Side-chain replacements in a nanobody designed against a Spirochaetota peroxiredoxin

The target was a thioredoxin-dependent peroxiredoxin from Spirochaetota, or possibly one domain of it. The site spanned the start of a helix, two strands with their connecting turn, and neighbouring loops. All binding outcomes and structures described here were produced by computation, and none was measured.

Target sequence: MLSLGSSAPSVPVTDDQDNTVTLQDYSGRNVVVYAYPKDDTPGCTAEACSFRDQSSAIAQAGAIVLGVSPDTPASHRKFKEKYNLNFTLLSDPEHRLLEALGAWGEKTSYGKTSIGVLRSTFIFNPQGILIKSWPKVSPQSHGEEIATFLQEA

Starting nanobody sequence: QVQLVESGGGSVQAGGSLRLSCAASGTTYSLGEIGWFRQAPGKEREGVAALDLIRGITYYADSVKGRFTVSLDNAKNTVYLQMNSLKPEDTALYYCAAAKYHEEPIPDEDDLDYWGQGTQVTVSA

Backbone model:
């Protein structure tokens, strides 16, 4: 995991509108970056919808939300349209940004080992400095957890 | 579209055996993987055993290898977990869960598509 106090990684990725961006393009606000494995799976949908449902509270706290997965921009657009998601999804198909965050690695369960996205969340302040991270996320009410954190910060 | 129903739980003394059943119904032809999970009170849910329905490969957690066996009865659309040499630490609520077939593996249990309601296994010393 990226260490607290670190600068946001300068890794170019493609947003859901096919623009090339970096996390620095969002400087000037608190930026919530959440890493998730794959569009339109049950856990990832629950997580995305929780952020959607908390969008007013998060915006009122002066923050924006960015989701990151290896899916393509086209997949992200379909996912956003299907669930009426109102925040930007970033496409990282080579997992370069995910690796820089420390959100890409091995998982082992019941003897099965795989490599993939580690469901996690990072908050960067307006200067692009990491101020909080969740190395492990339970997706169901995560948007509310983030909104609460931002309100108390 | 798929429903999973566990049965076969109960109480047994240490060293005993139980066989859990996971009966699947609905569009079961769409499944690519089915597995067993357990959760003891105050602990995180953990994967116990799994069956890759496409390749026929079984997987087991280290804590149950050699004691537990997963098998499939295609005619009944039922997956079994044979649990032998049971220990008190095997006491937990046991769930079956399944994922639709994907070309890419799904490594995160929060993204399994279907879950049963669970069946209790209690192993007394």
């Amino acid at each position: 995991m990226l260490s607290l106090g670190s600068s946001a990684p300068s890794v170019p990725v493609t947003d859901d509108q096919d623009n090339t961006v970096t996390l620095q393009d969002y400087s000037g606000r608190n930026v919530v970056v959440y890493a998730y494995p794959k569009d339109d799976t049950p856990g990832c949908t629950a997580e995305a919808c929780s952020f959607r449902d908390q969008s007013s509270a998060i915006a009122q706290a002066g923050a924006i939300v960015l989701g990151v997965s290896p899916d393509t921009p086209a997949s992200h657009r379909k996912f956003k349209e299907k669930y009426n998601l109102n925040f930007t999804l970033l496409s990282d198909p080579e997992h370069r940004l995910l690796e820089a965050l420390g959100a890409w690695g091995e998982k082992t369960s019941y003897g099965k080992t795989s490599i993939g996205v580690l469901r996690s969340t990072f908050i960067f302040n307006p200067q692009g400095i990491l101020i909080k991270s969740w190395p492990k996320v339970s997706p169901q009410s995560h948007g509310e957890e983030i909104a609460t954190f931002l309100q108390e910060a | 579209q798929v429903q999973l129903v566990e049965s076969g739980g109960g109480s047994v003394q240490a060293g005993g055996s139980l066989r859990l059943s996971c009966a699947a119904s609905g569009t079961t032809y769409s499944l690519g993987e089915i597995g067993w999970f357990r959760q003891a009170p105050g602990k995180e849910r953990e994967g116990v055993a799994a069956l890759d329905l496409i390749r026929g490969i079984t997987y087991y957690a280290d804590s149950v290898k050699g004691r537990f066996t997963v098998s499939l009865d295609n005619a009944k659309n039922t997956v079994y977990l044979q649990m032998n040499s049971l220990k008190p630490e095997d006491t937990a609520l046991y769930y079956c869960a399944a994922a639709k077939y994907h070309e890419e593996p799904i490594p995160d249990e929060d993204d399994l598509d279907y879950w049963g309601q669970g069946t209790q296994v209690t192993v007394s010393a």

Residues are numbered sequentially along each chain, without an antibody numbering scheme. In the starting model, target Tyr110 lay against binder Phe37, Ala50 and Tyr59 and was hydrogen-bonded to binder Glu33 and, backbone to backbone, Tyr60. In the binder's CDR3, Asp111 met target Thr41, Gly43 and Cys44 and, like binder Asp108, formed a salt bridge with target Arg119. Further salt bridges joined binder Glu33, Glu44 and Glu104 to target Lys112, Lys136 and Lys38, respectively. Each candidate carried replacements in the nanobody and was compared with the template, the best design up to that point, from which it was made.

The first candidate, D111N/L112V, came out behind in the prediction. Binder Asp111 had made hydrogen bonds to target Thr41 and the backbone of Gly43 and Cys44, besides its salt bridge, whereas binder Leu112 had only grazed target Pro42. The candidate could not be placed reliably on the target. Loss of the negative charge was a plausible cause, although the two replacements were not separated.

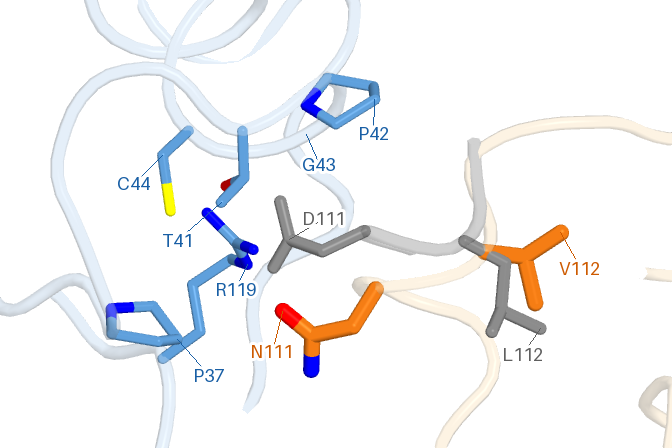
D111N/L112V overlaid on the template's pose near target Thr41, Gly43, Cys44 and Arg119, with old side chains in gray, new ones in orange and target residues in blue. Throughout, dashed lines are the polar contacts of just the one model drawn; some don't hold up in repeat predictions, and the text doesn't count them.

For E33K/D113R, the predicted effect was negative. Binder Glu33 had engaged target Tyr110 and Lys112, while binder Asp113 had scarcely reached target Pro42. No dependable binding geometry emerged. A lysine facing target Lys112 would probably turn attraction into repulsion, but either charge reversal could have contributed.

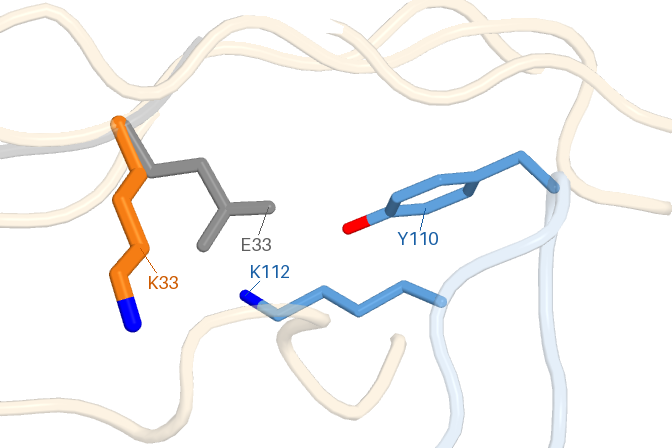
E33K overlaid on the template's pose beside target Tyr110 and Lys112.

With D110Y/D111E, the modelled interaction got stronger, and this candidate became the template. Binder Tyr110 kept the backbone hydrogen bond to target Gly43 and the contact with Pro139, adding a hydrogen bond to Ser138 and packing against Ser138 and Gln140. Binder Glu111 preserved the aspartate's polar contacts. Elsewhere, binder Ile106 settled against target Pro37 and Lys38, and binder Pro107 against target Ser114, while binder Glu104 lost its salt bridge. Neither replacement could be credited alone.

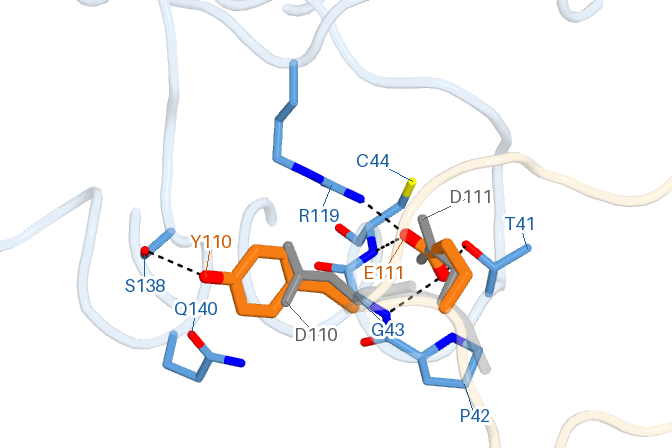
D110Y/D111E with target Thr41, Gly43, Arg119, Ser138 and Gln140.

Y110F left the prediction essentially unchanged and was not adopted. Phenylalanine lost the hydrogen bond to target Ser138 and the contact with Gln140 but still lay against Ser138 and Pro139, suggesting that the hydroxyl contributed little.

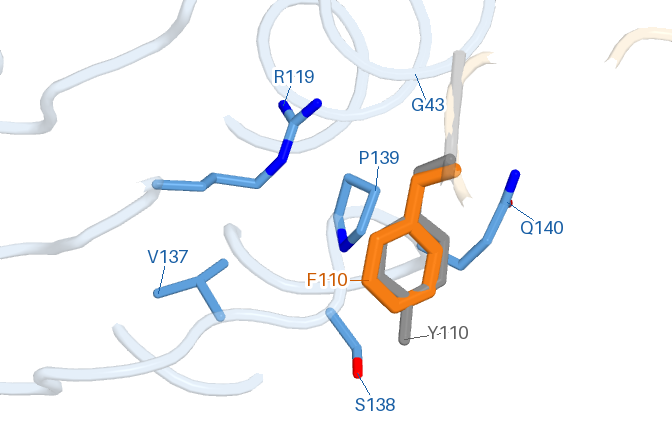
Y110F beside target Gly43, Ser138, Pro139 and Gln140.

G35F came out ahead in the prediction and was carried forward. Glycine at this CDR1 position had made no persistent target contact, whereas phenylalanine reached target Tyr110. That tyrosine lost its hydrogen bond to binder Glu33 and its contact with binder Phe37, so filling the space beside its ring apparently outweighed both losses.

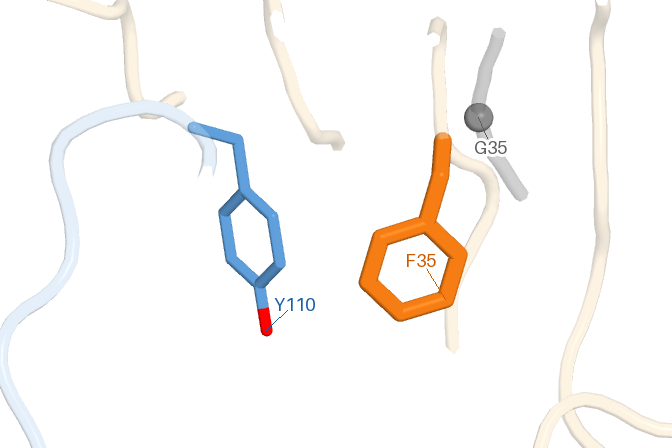
G35F next to target Tyr110.

The Y29F candidate was expected to be a weaker binder. Neither residue at this CDR1 position touched the target consistently. Binder Ile106 lost contact with target Pro37, and binder Pro107 with target Ser114, but the contacts did not reveal how removing the hydroxyl led to this.

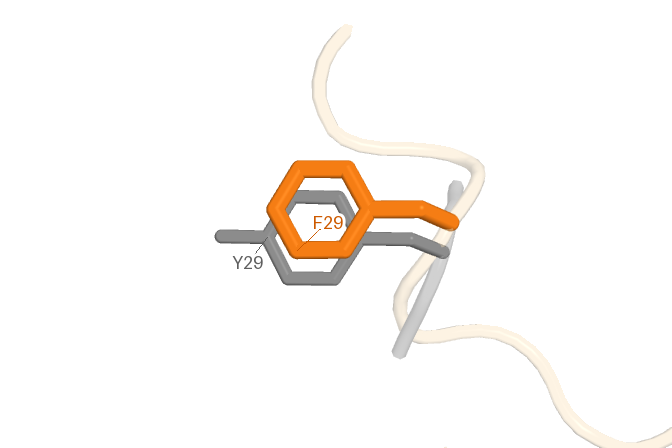
Y29F, with no target residue near enough to be drawn.

E111W had a large negative predicted effect. Binder Glu111 had paired with target Arg119 and hydrogen-bonded to Thr41, Gly43 and Cys44, and with tryptophan the model found no convincing placement. Exposed backbone amides at the start of a helix generally suit a carboxylate, which a bulky, neutral indole probably could not replace.

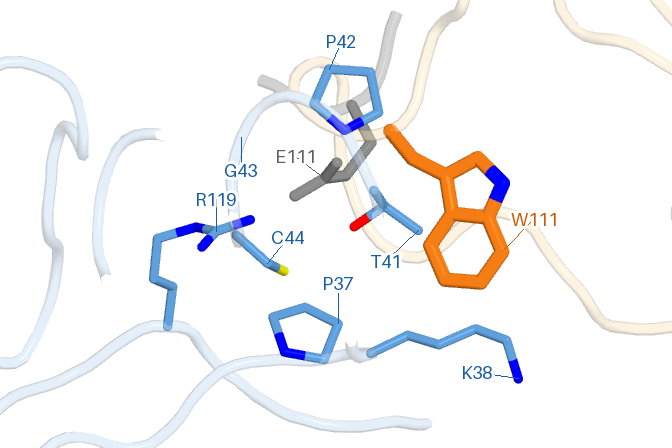
E111W among target Thr41, Gly43, Cys44 and Arg119.

Y59R fell far behind in the prediction. Binder Tyr59, in CDR2, had rested against target Tyr110 and Lys112, whereas the arginine candidate's position on the target was uncertain. The replacement removed an aromatic surface and may also have brought an unfavourable positive charge near the lysine.

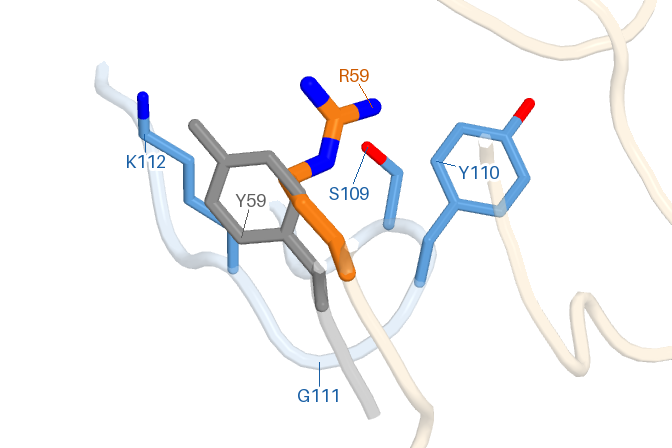
Y59R with target Ser109, Tyr110, Gly111 and Lys112.

The predicted effect of P107L was positive, and it joined the template. Proline at this CDR3 position had packed only against target Ser114. Leucine retained the backbone hydrogen bond to target Lys107 and spread across target Lys107 to Tyr110 and Lys112 to Ser114. Its longer, branched side chain seemed to fit along both strands flanking the turn.

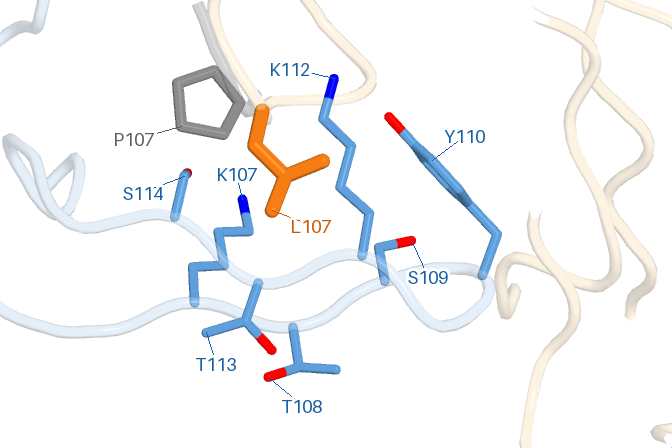
P107L alongside the target segment from Lys107 to Ser114.

F35G/L107Y made the modelled interaction much weaker. Binder Gly35 gave up the packing against target Tyr110, although that tyrosine's earlier contacts with binder Glu33 and Phe37 returned. Binder Tyr107 touched only target Lys112 and Ser114 and lacked the backbone hydrogen bond. Both positions lost contacts, and this candidate could not apportion the cost.

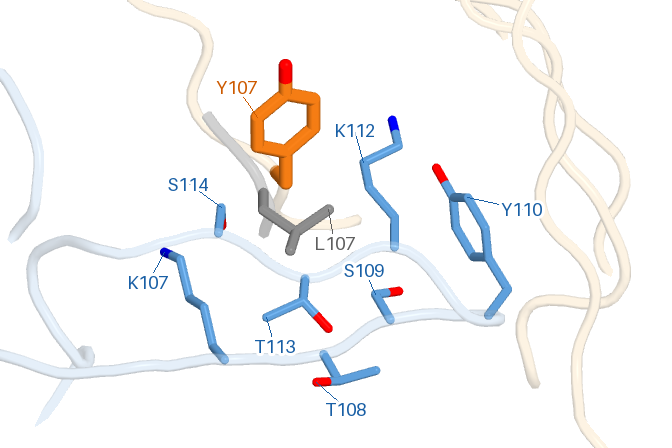
L107Y from the F35G/L107Y candidate, with target Lys107 to Ser114.

F35I was expected to give a stronger binder and was retained. Isoleucine still met target Tyr110, while binder Glu33 regained its hydrogen bond to that tyrosine and also packed against it. Binder Leu107 ceased to pack against target Lys107. A medium-sized hydrophobic residue presumably filled the space left by glycine without crowding the tyrosine as phenylalanine might have.

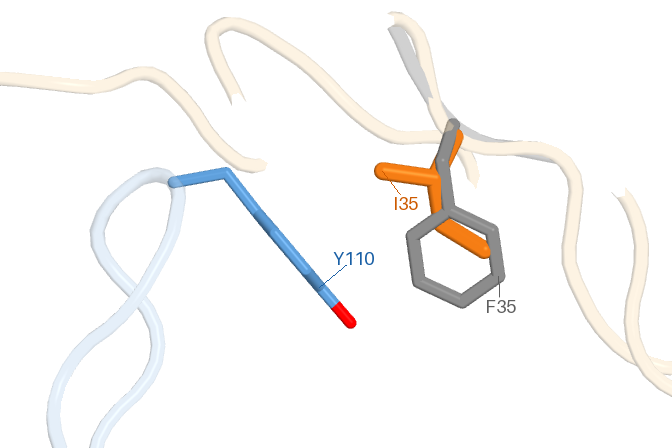
F35I beside target Tyr110.

L107Y alone came out far behind in the prediction. Tyrosine again reached only target Lys112 and Ser114 and lost the backbone hydrogen bond to target Lys107, and binder Glu33 no longer packed against target Tyr110. The long, flat ring appeared unable to sit where leucine did, so extra size was no substitute for shape.

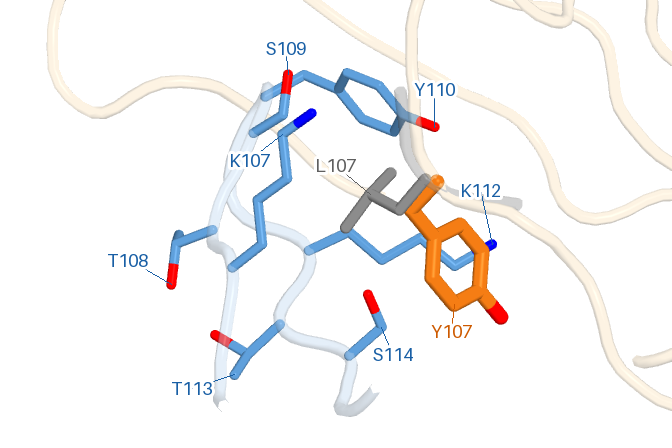
L107Y with the target residues from Lys107 through Ser114.

For I106V/E111Y, the predicted effect was strongly negative. Binder Val106 kept contact with target Pro37 but not Lys38. Binder Tyr111 lay against target Lys38 and Thr41, with none of the glutamate's hydrogen bonds or its salt bridge. Given the result for E111W, the missing carboxylate was a likely cause, though the shorter valine may have added to it.

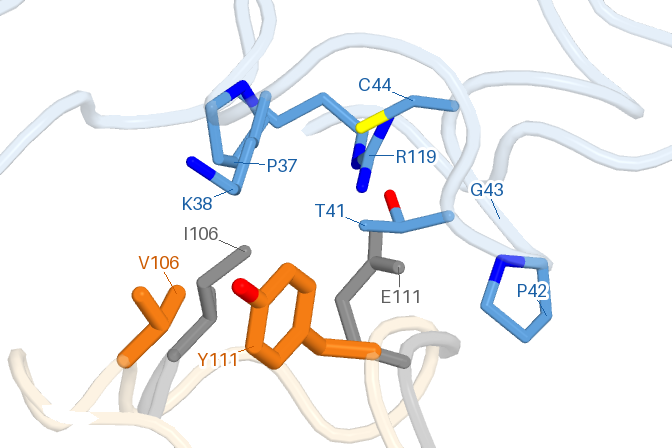
I106V/E111Y near target Pro37, Lys38, Thr41 and Arg119.

The L107G candidate was expected to be a much weaker binder. Leucine's broad contact shrank to a faint brush with target Lys107 and Ser114. Binder Ile106 gained a backbone hydrogen bond to target Lys107, and binder Tyr59 reached target Gly111, but these apparently could not make up for the side chain. Glycine may also have loosened the loop.

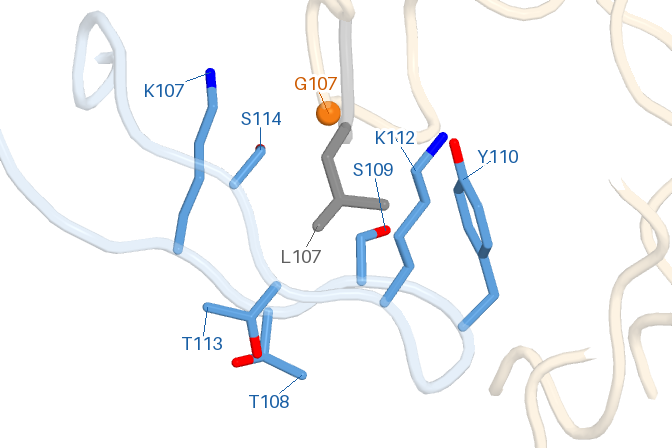
L107G facing target Lys107 to Ser114.

With L107P/Y110D, which restored two starting residues, the modelled interaction got far weaker. Binder Pro107 touched only target Ser114. Binder Asp110 kept its contacts with target Gly43 and Pro139 but lost those with Ser138. The result agreed with the earlier preference for leucine over proline, leaving the aspartate's share unresolved.

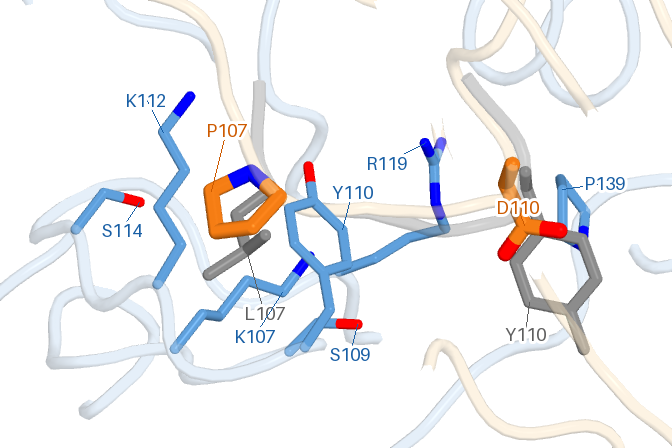
L107P/Y110D with target Lys107, Lys112, Ser114 and Pro139.

I106Y also had a large negative effect in the prediction. Isoleucine had lain against target Pro37 and Lys38, whereas tyrosine met target Ile115 instead. The adjacent binder Leu107 lost its backbone hydrogen bond to target Lys107 and its packing against Thr108 and Ser109, suggesting that the ring displaced this stretch of CDR3.

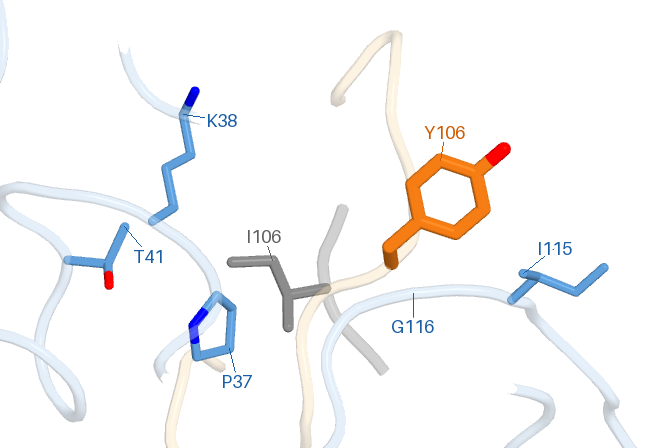
I106Y among target Pro37, Lys38, Thr41 and Ile115.

Y110F, repeated on the current template, came out about level in the prediction and was not kept. The hydrogen bond to target Ser138 disappeared, while the backbone bond to Gly43 and the packing against Ser138 and Pro139 persisted. The hydroxyl again seemed dispensable.

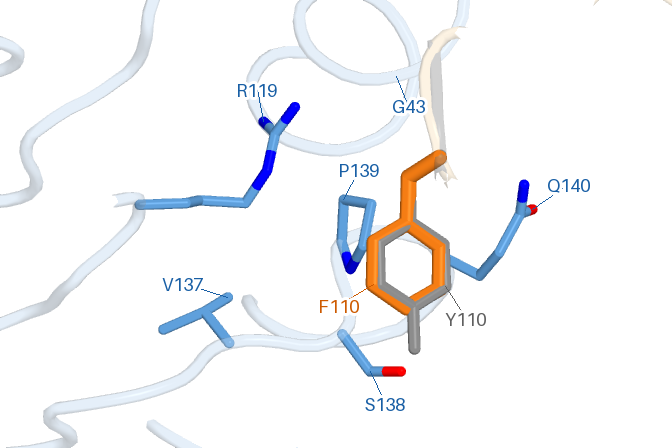
Y110F near target Gly43, Ser138 and Pro139.

Y59L weakened the modelled interaction. Leucine touched target Tyr110 and Lys112 just as tyrosine had, but binder Ala61 lost contact with target Tyr110. A flat ring may have supported the target's turn better, although the contacts explained the difference only partly.

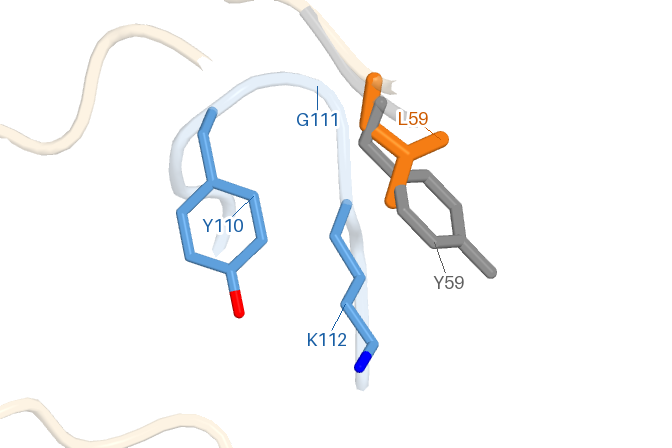
Y59L beside target Tyr110, Gly111 and Lys112.

The best design overall was the template established by F35I, which differed from the start by G35I/P107L/D110Y/D111E. It was expected to be a much stronger binder than the starting nanobody, and its interface was predicted with moderate confidence.

Final nanobody sequence: QVQLVESGGGSVQAGGSLRLSCAASGTTYSLGEIIWFRQAPGKEREGVAALDLIRGITYYADSVKGRFTVSLDNAKNTVYLQMNSLKPEDTALYYCAAAKYHEEPILDEYELDYWGQGTQVTVSA

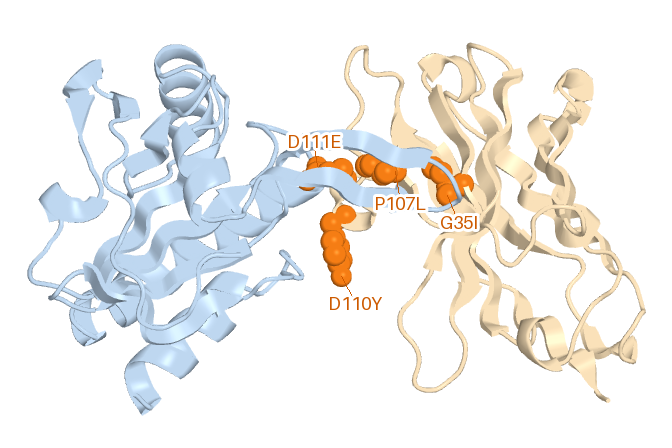
The whole final complex, with the target in pale blue, the binder in pale orange and the side chains that differ from the start as orange spheres.

Taken together, the predictions favoured a binder that held three parts of this target. The first was target Tyr110, best enclosed by a medium-sized hydrophobic residue at binder position 35, where isoleucine surpassed phenylalanine and phenylalanine surpassed glycine, and by tyrosine at position 59. Binder Glu33 linked the target's tyrosine and Lys112, although it was never replaced alone. The second was the pair of strands flanking that tyrosine, which preferred leucine at binder position 107, with binder Ile106 alongside it on target Pro37 and Lys38. The third was the helix start near target Gly43 and Cys44, together with Arg119, which appeared to need a carboxylate at binder position 111. Next to it, tyrosine and phenylalanine at binder position 110 served about equally against target Ser138 and Pro139.

The predictions disfavoured tyrosine at binder position 106 or 107, glycine or proline at 107, arginine or leucine at 59, and tryptophan at 111. Paired replacements also argued, less directly, against other neutral residues at 111 and a positive charge at 33. Binder Tyr29 was better retained than changed to phenylalanine, even though it lay outside the modelled interface.